# Reshaping a minibinder for structural protein P5

A tyrosine in the target's N-terminal loop lies against both a helix and a strand of the starting minibinder. The target is structural protein P5 from Gammaproteobacteria, and the binder has 74 residues. All structures and changes in binding here are computed, not measured.

Target sequence: MLHKAKQYTNLPRGIRNNNPLNIRENAGTDYQWEGERIKDDDPEFEEFTNPVYGIRAGARVLASYRRRGVVTLGDIIATWAPPTENDTESYINGVAQATGLQPYNTVEPNHYPALIAAMIRHENGIQPYSMELIRTGVALA

Starting binder: MLESMSDEELVALARRPSQAEAVAEVFLERLEAASRGEGEDLEDVLAAFLTALVASGRDFQLIGDDDGLYVRIR

Structure prediction before any mutation:
């Protein structure tokens, strides 16, 4: 059922797409995220029906990194946002400051909610999600 | 009046599916005011809005254009 509400405000794309970690659509694979997705109105980035699923997708990527031995804060962010396409040093420093971790620290799964919150702020400029919602998305991963 | 409810009261009301649109309209007006620098912090209003939308249990899509934000609640 479609409802329109009063228009206002310009939000970052990740927030609008319920994909606050900006998970990209893989053009070379039929990658399927569990839970409902909105049909593809954004050809570059995934769209989710609820932010909990976008957060879950990000947590699953972090879990995949861990299985592959990508476990320090610095290595995680460099894998997520490679320096060929990003200011990775600034990203690492911002996330380290926000989480209280050093770039050489191993990130354990119990750090994922705080790490994801810091990444959302970096990706969008704002972090509007409650920690309860972020923990829920991480738990569903 | 919905406009006088606290964020906690609005979130609780949004759990009733028939109320999700009315609650969303309240938050959209508050987001508009916050984006003009009036009163509330934009991040705080957006956090409450998203909490209410999630609490409704309904799927939703945020649609932005040059003039503003729409919400589609399914």
């Amino acid at each position: 059922m479609l409802h329109k509400a009063k228009q206002y405000t310009n939000l970052p794309r990740g927030i609008r797409n319920n994909n606050p970690l900006n998970i990209r659509e893989n053009a070379g694979t039929d990658y399927q995220w569990e839970g409902e997705r909105i049909k593809d109105d954004d050809p570059e980035f995934e769209e989710f029906t609820n932010p909990v699923y976008g957060i879950r997708a990000g947590a699953r990527v972090l879990a995949s990194y861990r299985r592959r031995g990508v476990v320090t804060l610095g290595d995680i962010i460099a894998t997520w946002a490679p320096p060929t396409e990003n200011d990775t040093e600034s990203y690492i420093n911002g996330v380290a400051q926000a989480t209280g971790l050093q770039p050489y620290n191993t990130v354990e799964p119990n750090h994922y909610p705080a790490l994801i919150a810091a990444m959302i702020r970096h990706e969008n400029g704002i972090q509007p999600y409650s920690m309860e919602l972020i923990r829920t998305g991480v738990a569903l991963a | 009046m919905l406009e006088s409810m606290s964020d906690e009261e609005l979130v609780a009301l949004a759990r009733r599916p028939s109320q999700a649109e009315a609650v969303a309209e309240v938050f959209l007006e508050r987001l508009e005011a916050a984006s003009r620098g009036e009163g509330e912090d934009l991040e705080d209003v957006l956090a409450a809005f998203l909490t209410a939308l999630v609490a409704s249990g309904r799927d939703f899509q945020l649609i932005g254009d040059d003039d503003g934000l729409y919400v589609r609640i399914r």

Each step makes one or more replacements in the parent, the best design so far.

## Step 1

The p.Arg36Val and p.Val71Tyr pair sends predicted binding sharply downward. In the parent, Arg36 in helix 2 has no steady contact, while Val71 in strand 2 grazes target His3, Lys4 and Ala5. The variant cannot be placed reliably. Tyrosine may be too bulky here, but neither replacement is tested alone.

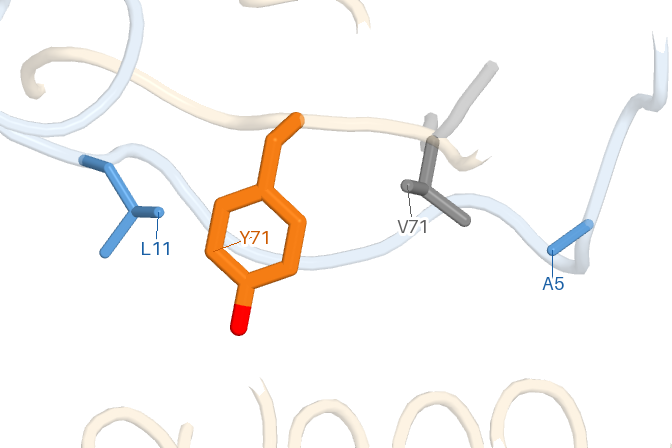
The p.Val71Tyr replacement laid onto the parent's pose, with the old side chain gray, the new one orange, and target Ala5 and Leu11 blue. Dashes in these pictures mark polar contacts in a single prediction; some don't hold up in repeat predictions, and the text doesn't count them.

## Step 2

The binder is changed by p.Leu28Ala and p.Val71Leu, and predicted binding is impaired. Binder Leu28 rests against target Ala5 and Lys6, so shortening it may remove useful packing. The variant's pose is uncertain, and the larger side chain at 71 could also contribute.

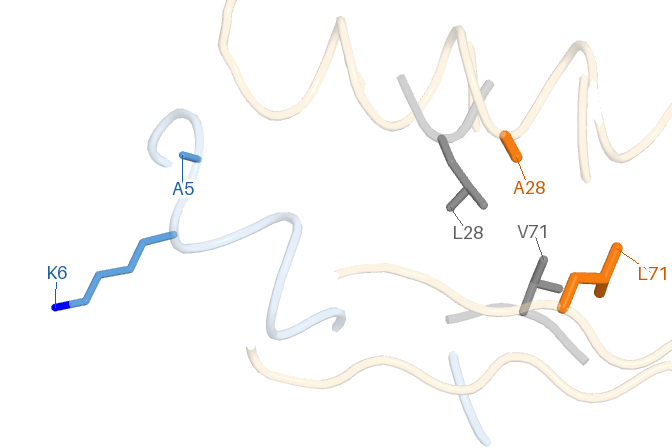
The p.Val71Leu and p.Leu28Ala replacements near target Ala5 and Lys6.

## Step 3

As a result of p.Thr51Gly, p.Asp59Glu and p.Gln61Arg, predicted affinity increases. In strand 1, binder Gln61 hydrogen-bonds to target Asp41; the positively charged arginine forms salt bridges with both target Asp41 and Glu47. This seems the likeliest cause, since binder position 59 still touches target Thr49 and position 51 still has no steady partner. All three are carried forward.

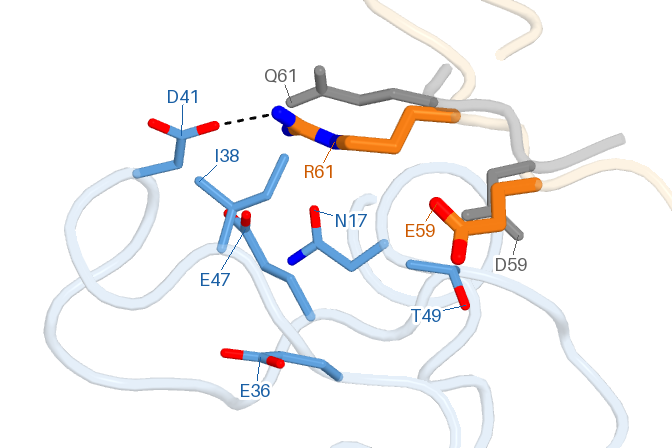
The p.Gln61Arg and p.Asp59Glu replacements with target Ile38, Asp41, Glu47 and Thr49.

## Step 4

With p.Glu29Asp and p.Glu32Asp, the binder is predicted to be tighter than the parent. Both helix 2 side chains shorten but keep their charge. Binder position 29, unengaged in the parent, gains a salt bridge to target Lys4. Position 32 trades contacts with target Lys6 for a backbone hydrogen bond to target Tyr8. Shorter acids may fit this loop better, and both are kept.

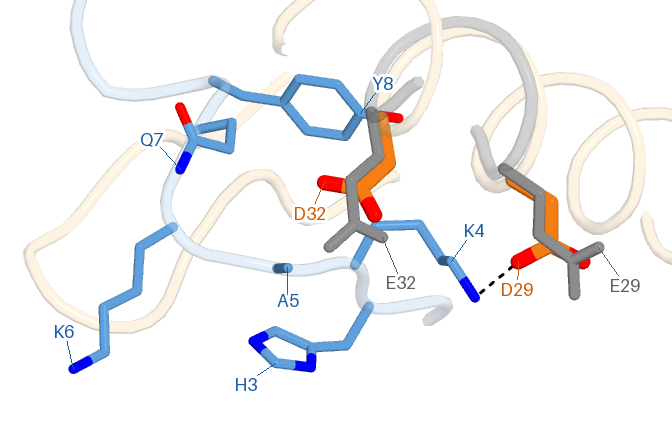
The p.Glu32Asp and p.Glu29Asp replacements beside target Lys4, Lys6 and Tyr8.

## Step 5

The variant with p.Gly64Trp and p.Asp65Leu is expected to bind far worse. The parent's Gly64 only brushes target Arg16, as its Asp65 does target Thr9. No dependable pose emerges, so crowding at the end of strand 1 is only a possible explanation.

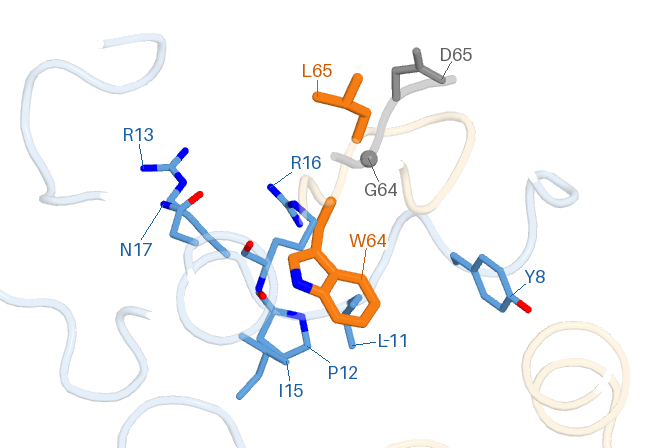
The p.Gly64Trp and p.Asp65Leu replacements laid onto the parent's pose near target Tyr8, Leu11 and Arg16.

## Step 6

With p.Asp32Glu, p.Phe60Tyr and p.Arg61Glu, affinity is estimated to be far lower than the parent's. Binder position 61 loses its salt bridges to target Asp41 and Glu47, position 60 its backbone pairing with target Thr49, and position 32 its hydrogen bond to target Tyr8. Placing an acid beside two acids is probably costly, though its share is unknown.

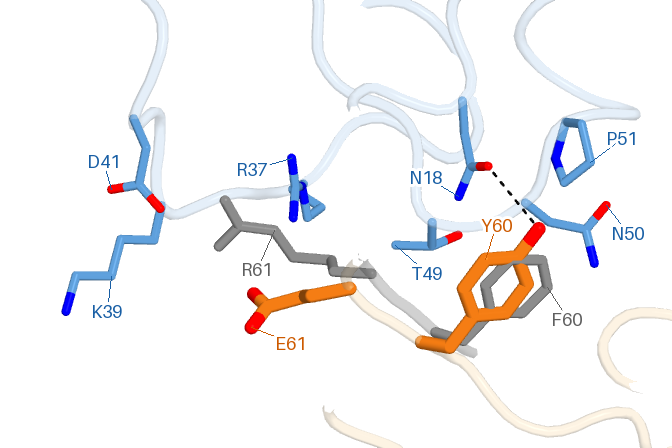
The p.Phe60Tyr and p.Arg61Glu replacements with target Asn18, Arg37, Asp41 and Thr49.

## Step 7

For p.Arg58Thr with p.Ile73Thr, the direction of predicted binding is steeply downward. The parent's Arg58, in a loop, skims target Asn50, and its Ile73, in strand 2, skims target Leu2. These faint contacts do not explain the drop, and the variant has no trustworthy placement.

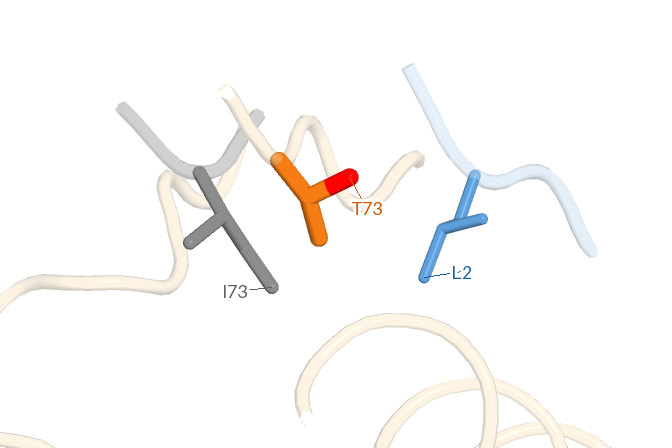
The p.Ile73Thr replacement laid onto the parent's pose beside target Leu2.

## Step 8

The binder receives p.Ala47Met and p.Ile63Gln, and weaker modelled binding follows. Position 47 in helix 3 still meets target Pro128, while position 63 stays peripheral. Elsewhere, binder Asp29 loses its salt bridge to target Lys4, but the local contacts offer no clear cause.

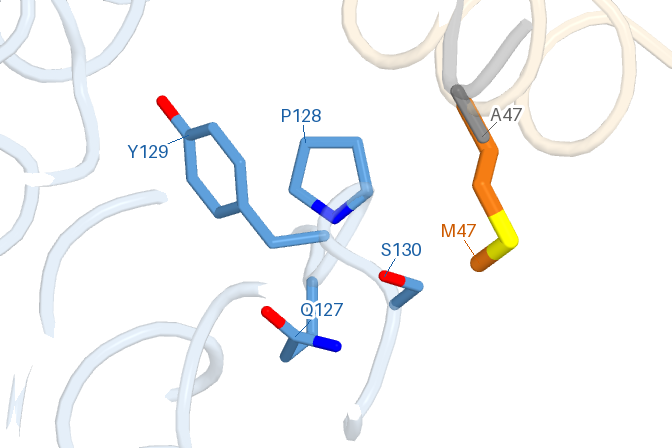
The p.Ala47Met replacement near target Gln127, Pro128 and Tyr129.

## Step 9

As a result of p.Glu25Ala, computed affinity increases. Binder Glu25 in helix 2 hardly reaches target Leu2, whereas alanine nestles against target His3 and hydrogen-bonds to it through its backbone. Binder Leu28 and Asp29 also engage that histidine, giving up some packing nearby. The small side chain apparently lets the target loop settle against the helix, and it is carried forward.

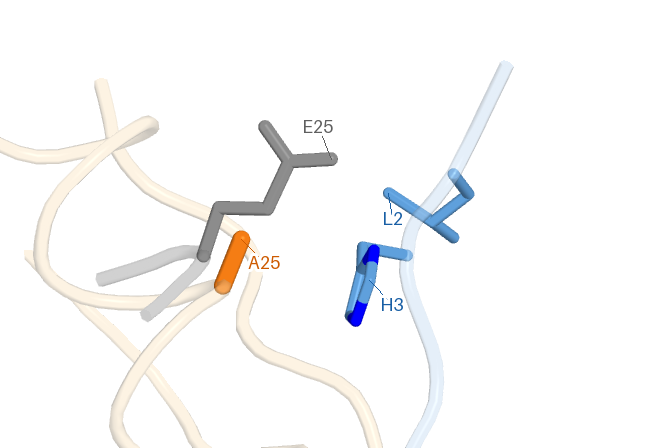
The p.Glu25Ala replacement beside target Leu2 and His3.

## Step 10

With p.Leu50Ala and p.Gly64Ser, the binder is predicted to be much looser than the parent. Binder Leu50 in helix 3 lies against target Pro128 and Tyr129, while binder Gly64 makes little contact. Lost hydrophobic packing is plausible, but the pose is unresolved and this step cannot separate the replacements.

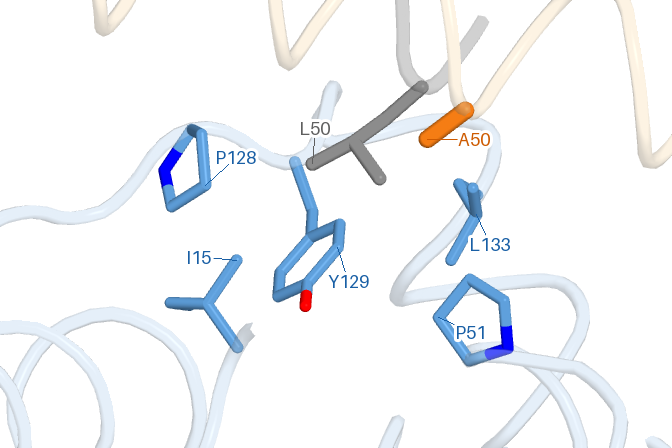
The p.Leu50Ala replacement among target Pro51, Pro128, Tyr129 and Leu133.

## Step 11

The p.Ala47Ser, p.Gly64Ser and p.Tyr70Ser variant is expected to bind far worse. The parent's Ala47 touches target Pro128, and its Tyr70 covers target Leu2 and Lys4. Small, polar serines may serve these contacts poorly, although there is no reliable pose to confirm it.

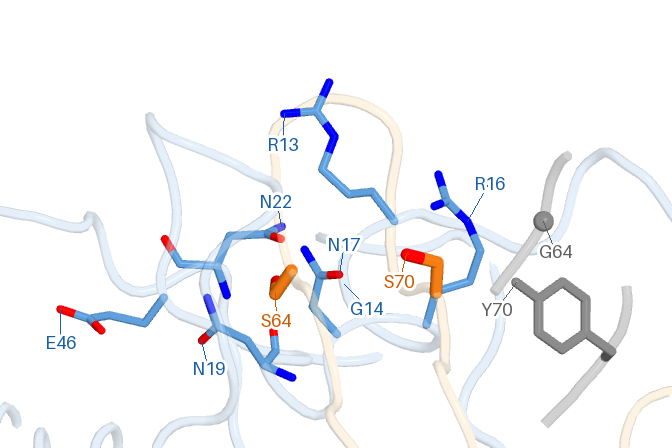
The p.Tyr70Ser and p.Gly64Ser replacements laid onto the parent's pose, with target Arg13, Arg16 and Asn17.

## Step 12

The p.Arg61Gln variant's affinity is estimated to be far below the parent's. Glutamine still touches target Ile38 but cannot form salt bridges with target Asp41 and Glu47. Neighbouring binder Leu62 also loses its backbone pairing with target Arg16. This lone reversal isolates the arginine's value and supports the charge explanation from step 3.

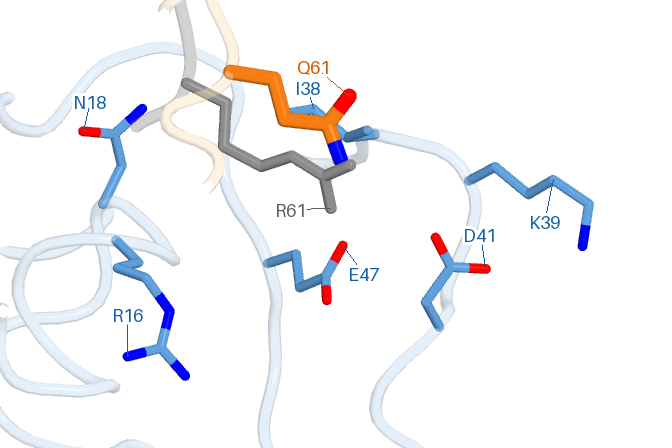
The p.Arg61Gln replacement with target Ile38, Asp41 and Glu47.

## Step 13

Together, p.Glu43Leu, p.Gly68Val and p.Tyr70Trp send predicted binding sharply downward. In helix 3, binder position 43 gives up a salt bridge to target Arg121 and a hydrogen bond to the backbone of target Gln127, touching target Pro128 instead. Binder Val68 reaches target Lys4, and binder Trp70 keeps the tyrosine's partners. The lost polar contacts are the leading suspects.

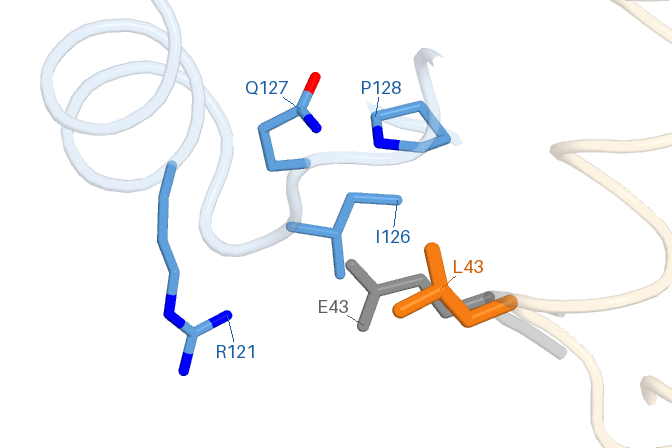
The p.Glu43Leu replacement near target Arg121, Gln127 and Pro128.

## Step 14

The binder is changed by p.Leu42Tyr and p.Gly64Asp, and predicted binding suffers. Binder Asp64 gains hydrogen bonds to target Thr9 and the backbone of target Asn10 and Leu11. However, binder position 42 leaves target Tyr8, and helix 2 loses hydrogen bonds to target His3. New contacts in one place may not repay losses in another.

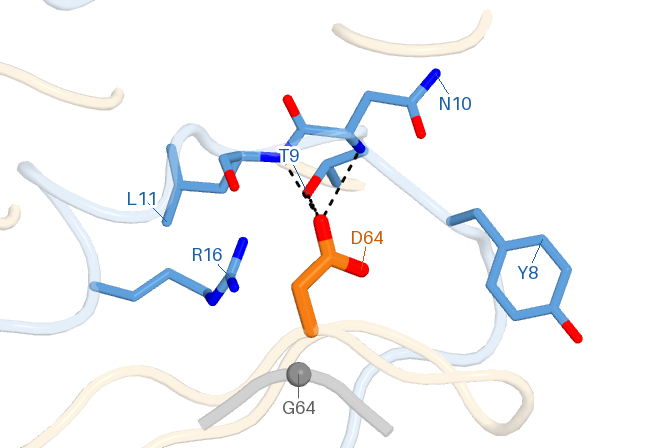
The p.Gly64Asp replacement beside target Thr9, Asn10 and Leu11.

## Step 15

As a result of p.Leu31Phe, modelled affinity decreases greatly. Both side chains touch target Tyr8, but binder Ala25 and Asp29 lose their hydrogen bonds to target His3. The larger ring may disturb how helix 2 sits along the target loop.

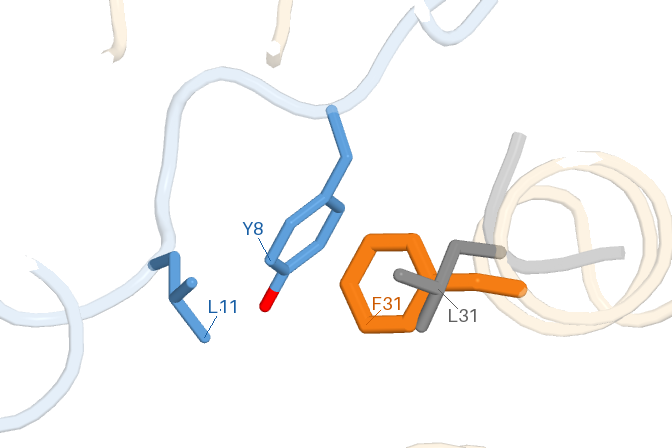
The p.Leu31Phe replacement with target Tyr8 and Leu11.

## Step 16

With p.Leu50Ala alone, the binder is predicted to be much looser than the parent. As in step 10, no convincing pose is found, so this replacement suffices without the serine at 64. Alanine is probably too short to cover target Pro128 and Tyr129 as leucine does.

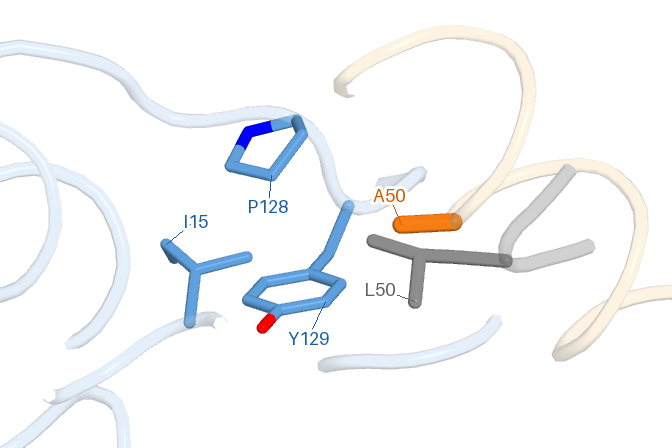
The p.Leu50Ala replacement near target Ile15, Pro128 and Tyr129.

## Step 17

The variant with p.Glu43Lys and p.Glu59Asp is expected to bind far worse. Binder Lys43 still touches target Ile126 but lacks the glutamate's bonds to target Arg121 and Gln127. Binder position 59 stays on target Thr49. Together with step 13, this suggests that position 43 needs an acid, although neither step isolates it.

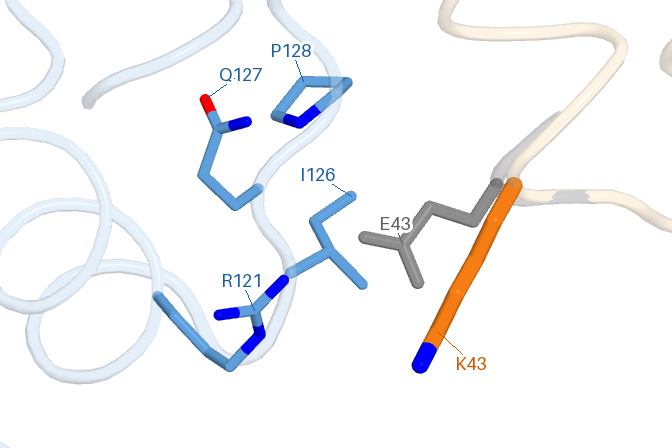
The p.Glu43Lys replacement with target Arg121, Ile126 and Gln127.

## Step 18

With p.Leu46Gly and p.Leu69Phe, affinity is estimated to be far lower than the parent's. Binder Leu46 spans target Leu11 and Pro128. Binder Leu69 touches target Tyr8 and Leu11 and pairs backbones with target Ala5. The variant's placement is uncertain; glycine may remove packing and loosen helix 3, while phenylalanine may crowd the site.

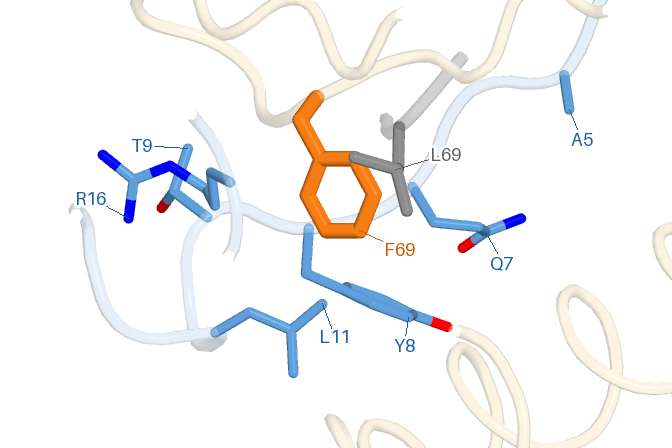
The p.Leu69Phe replacement near target Ala5, Tyr8 and Leu11.

## What this target wants

The best design is the one from step 9, predicted to bind far better than the start. It carries p.Glu25Ala, p.Glu29Asp, p.Glu32Asp, p.Thr51Gly, p.Asp59Glu and p.Gln61Arg.

Final binder: MLESMSDEELVALARRPSQAEAVAAVFLDRLDAASRGEGEDLEDVLAAFLGALVASGREFRLIGDDDGLYVRIR

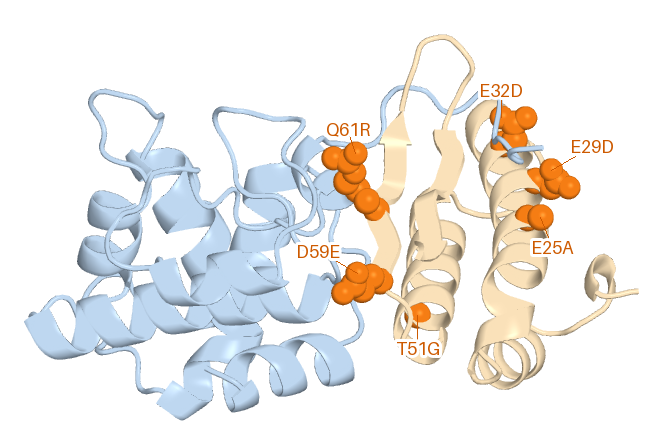
The final complex, with the target pale blue, the binder pale orange and side chains that differ from the start as orange spheres.

Single replacements give the firmest lessons. The predictions favor arginine at binder position 61, facing target Asp41 and Glu47, and leucine at 50, against target Pro128 and Tyr129. They also favor a small alanine at 25 beside target His3, and leucine over phenylalanine at 31 beside target Tyr8.

Combined replacements more tentatively support aspartates at binder positions 29 and 32 along the target's N-terminal loop, glutamate at 43 opposite target Arg121, and leucines at 42, 46 and 69 for hydrophobic packing. Binder Phe60, Leu62 and Leu69 add backbone pairing with the target.

The predictions disfavor removing or reversing the paired charges, trimming the interface leucines, and adding bulk that may pull helix 2 away from target His3.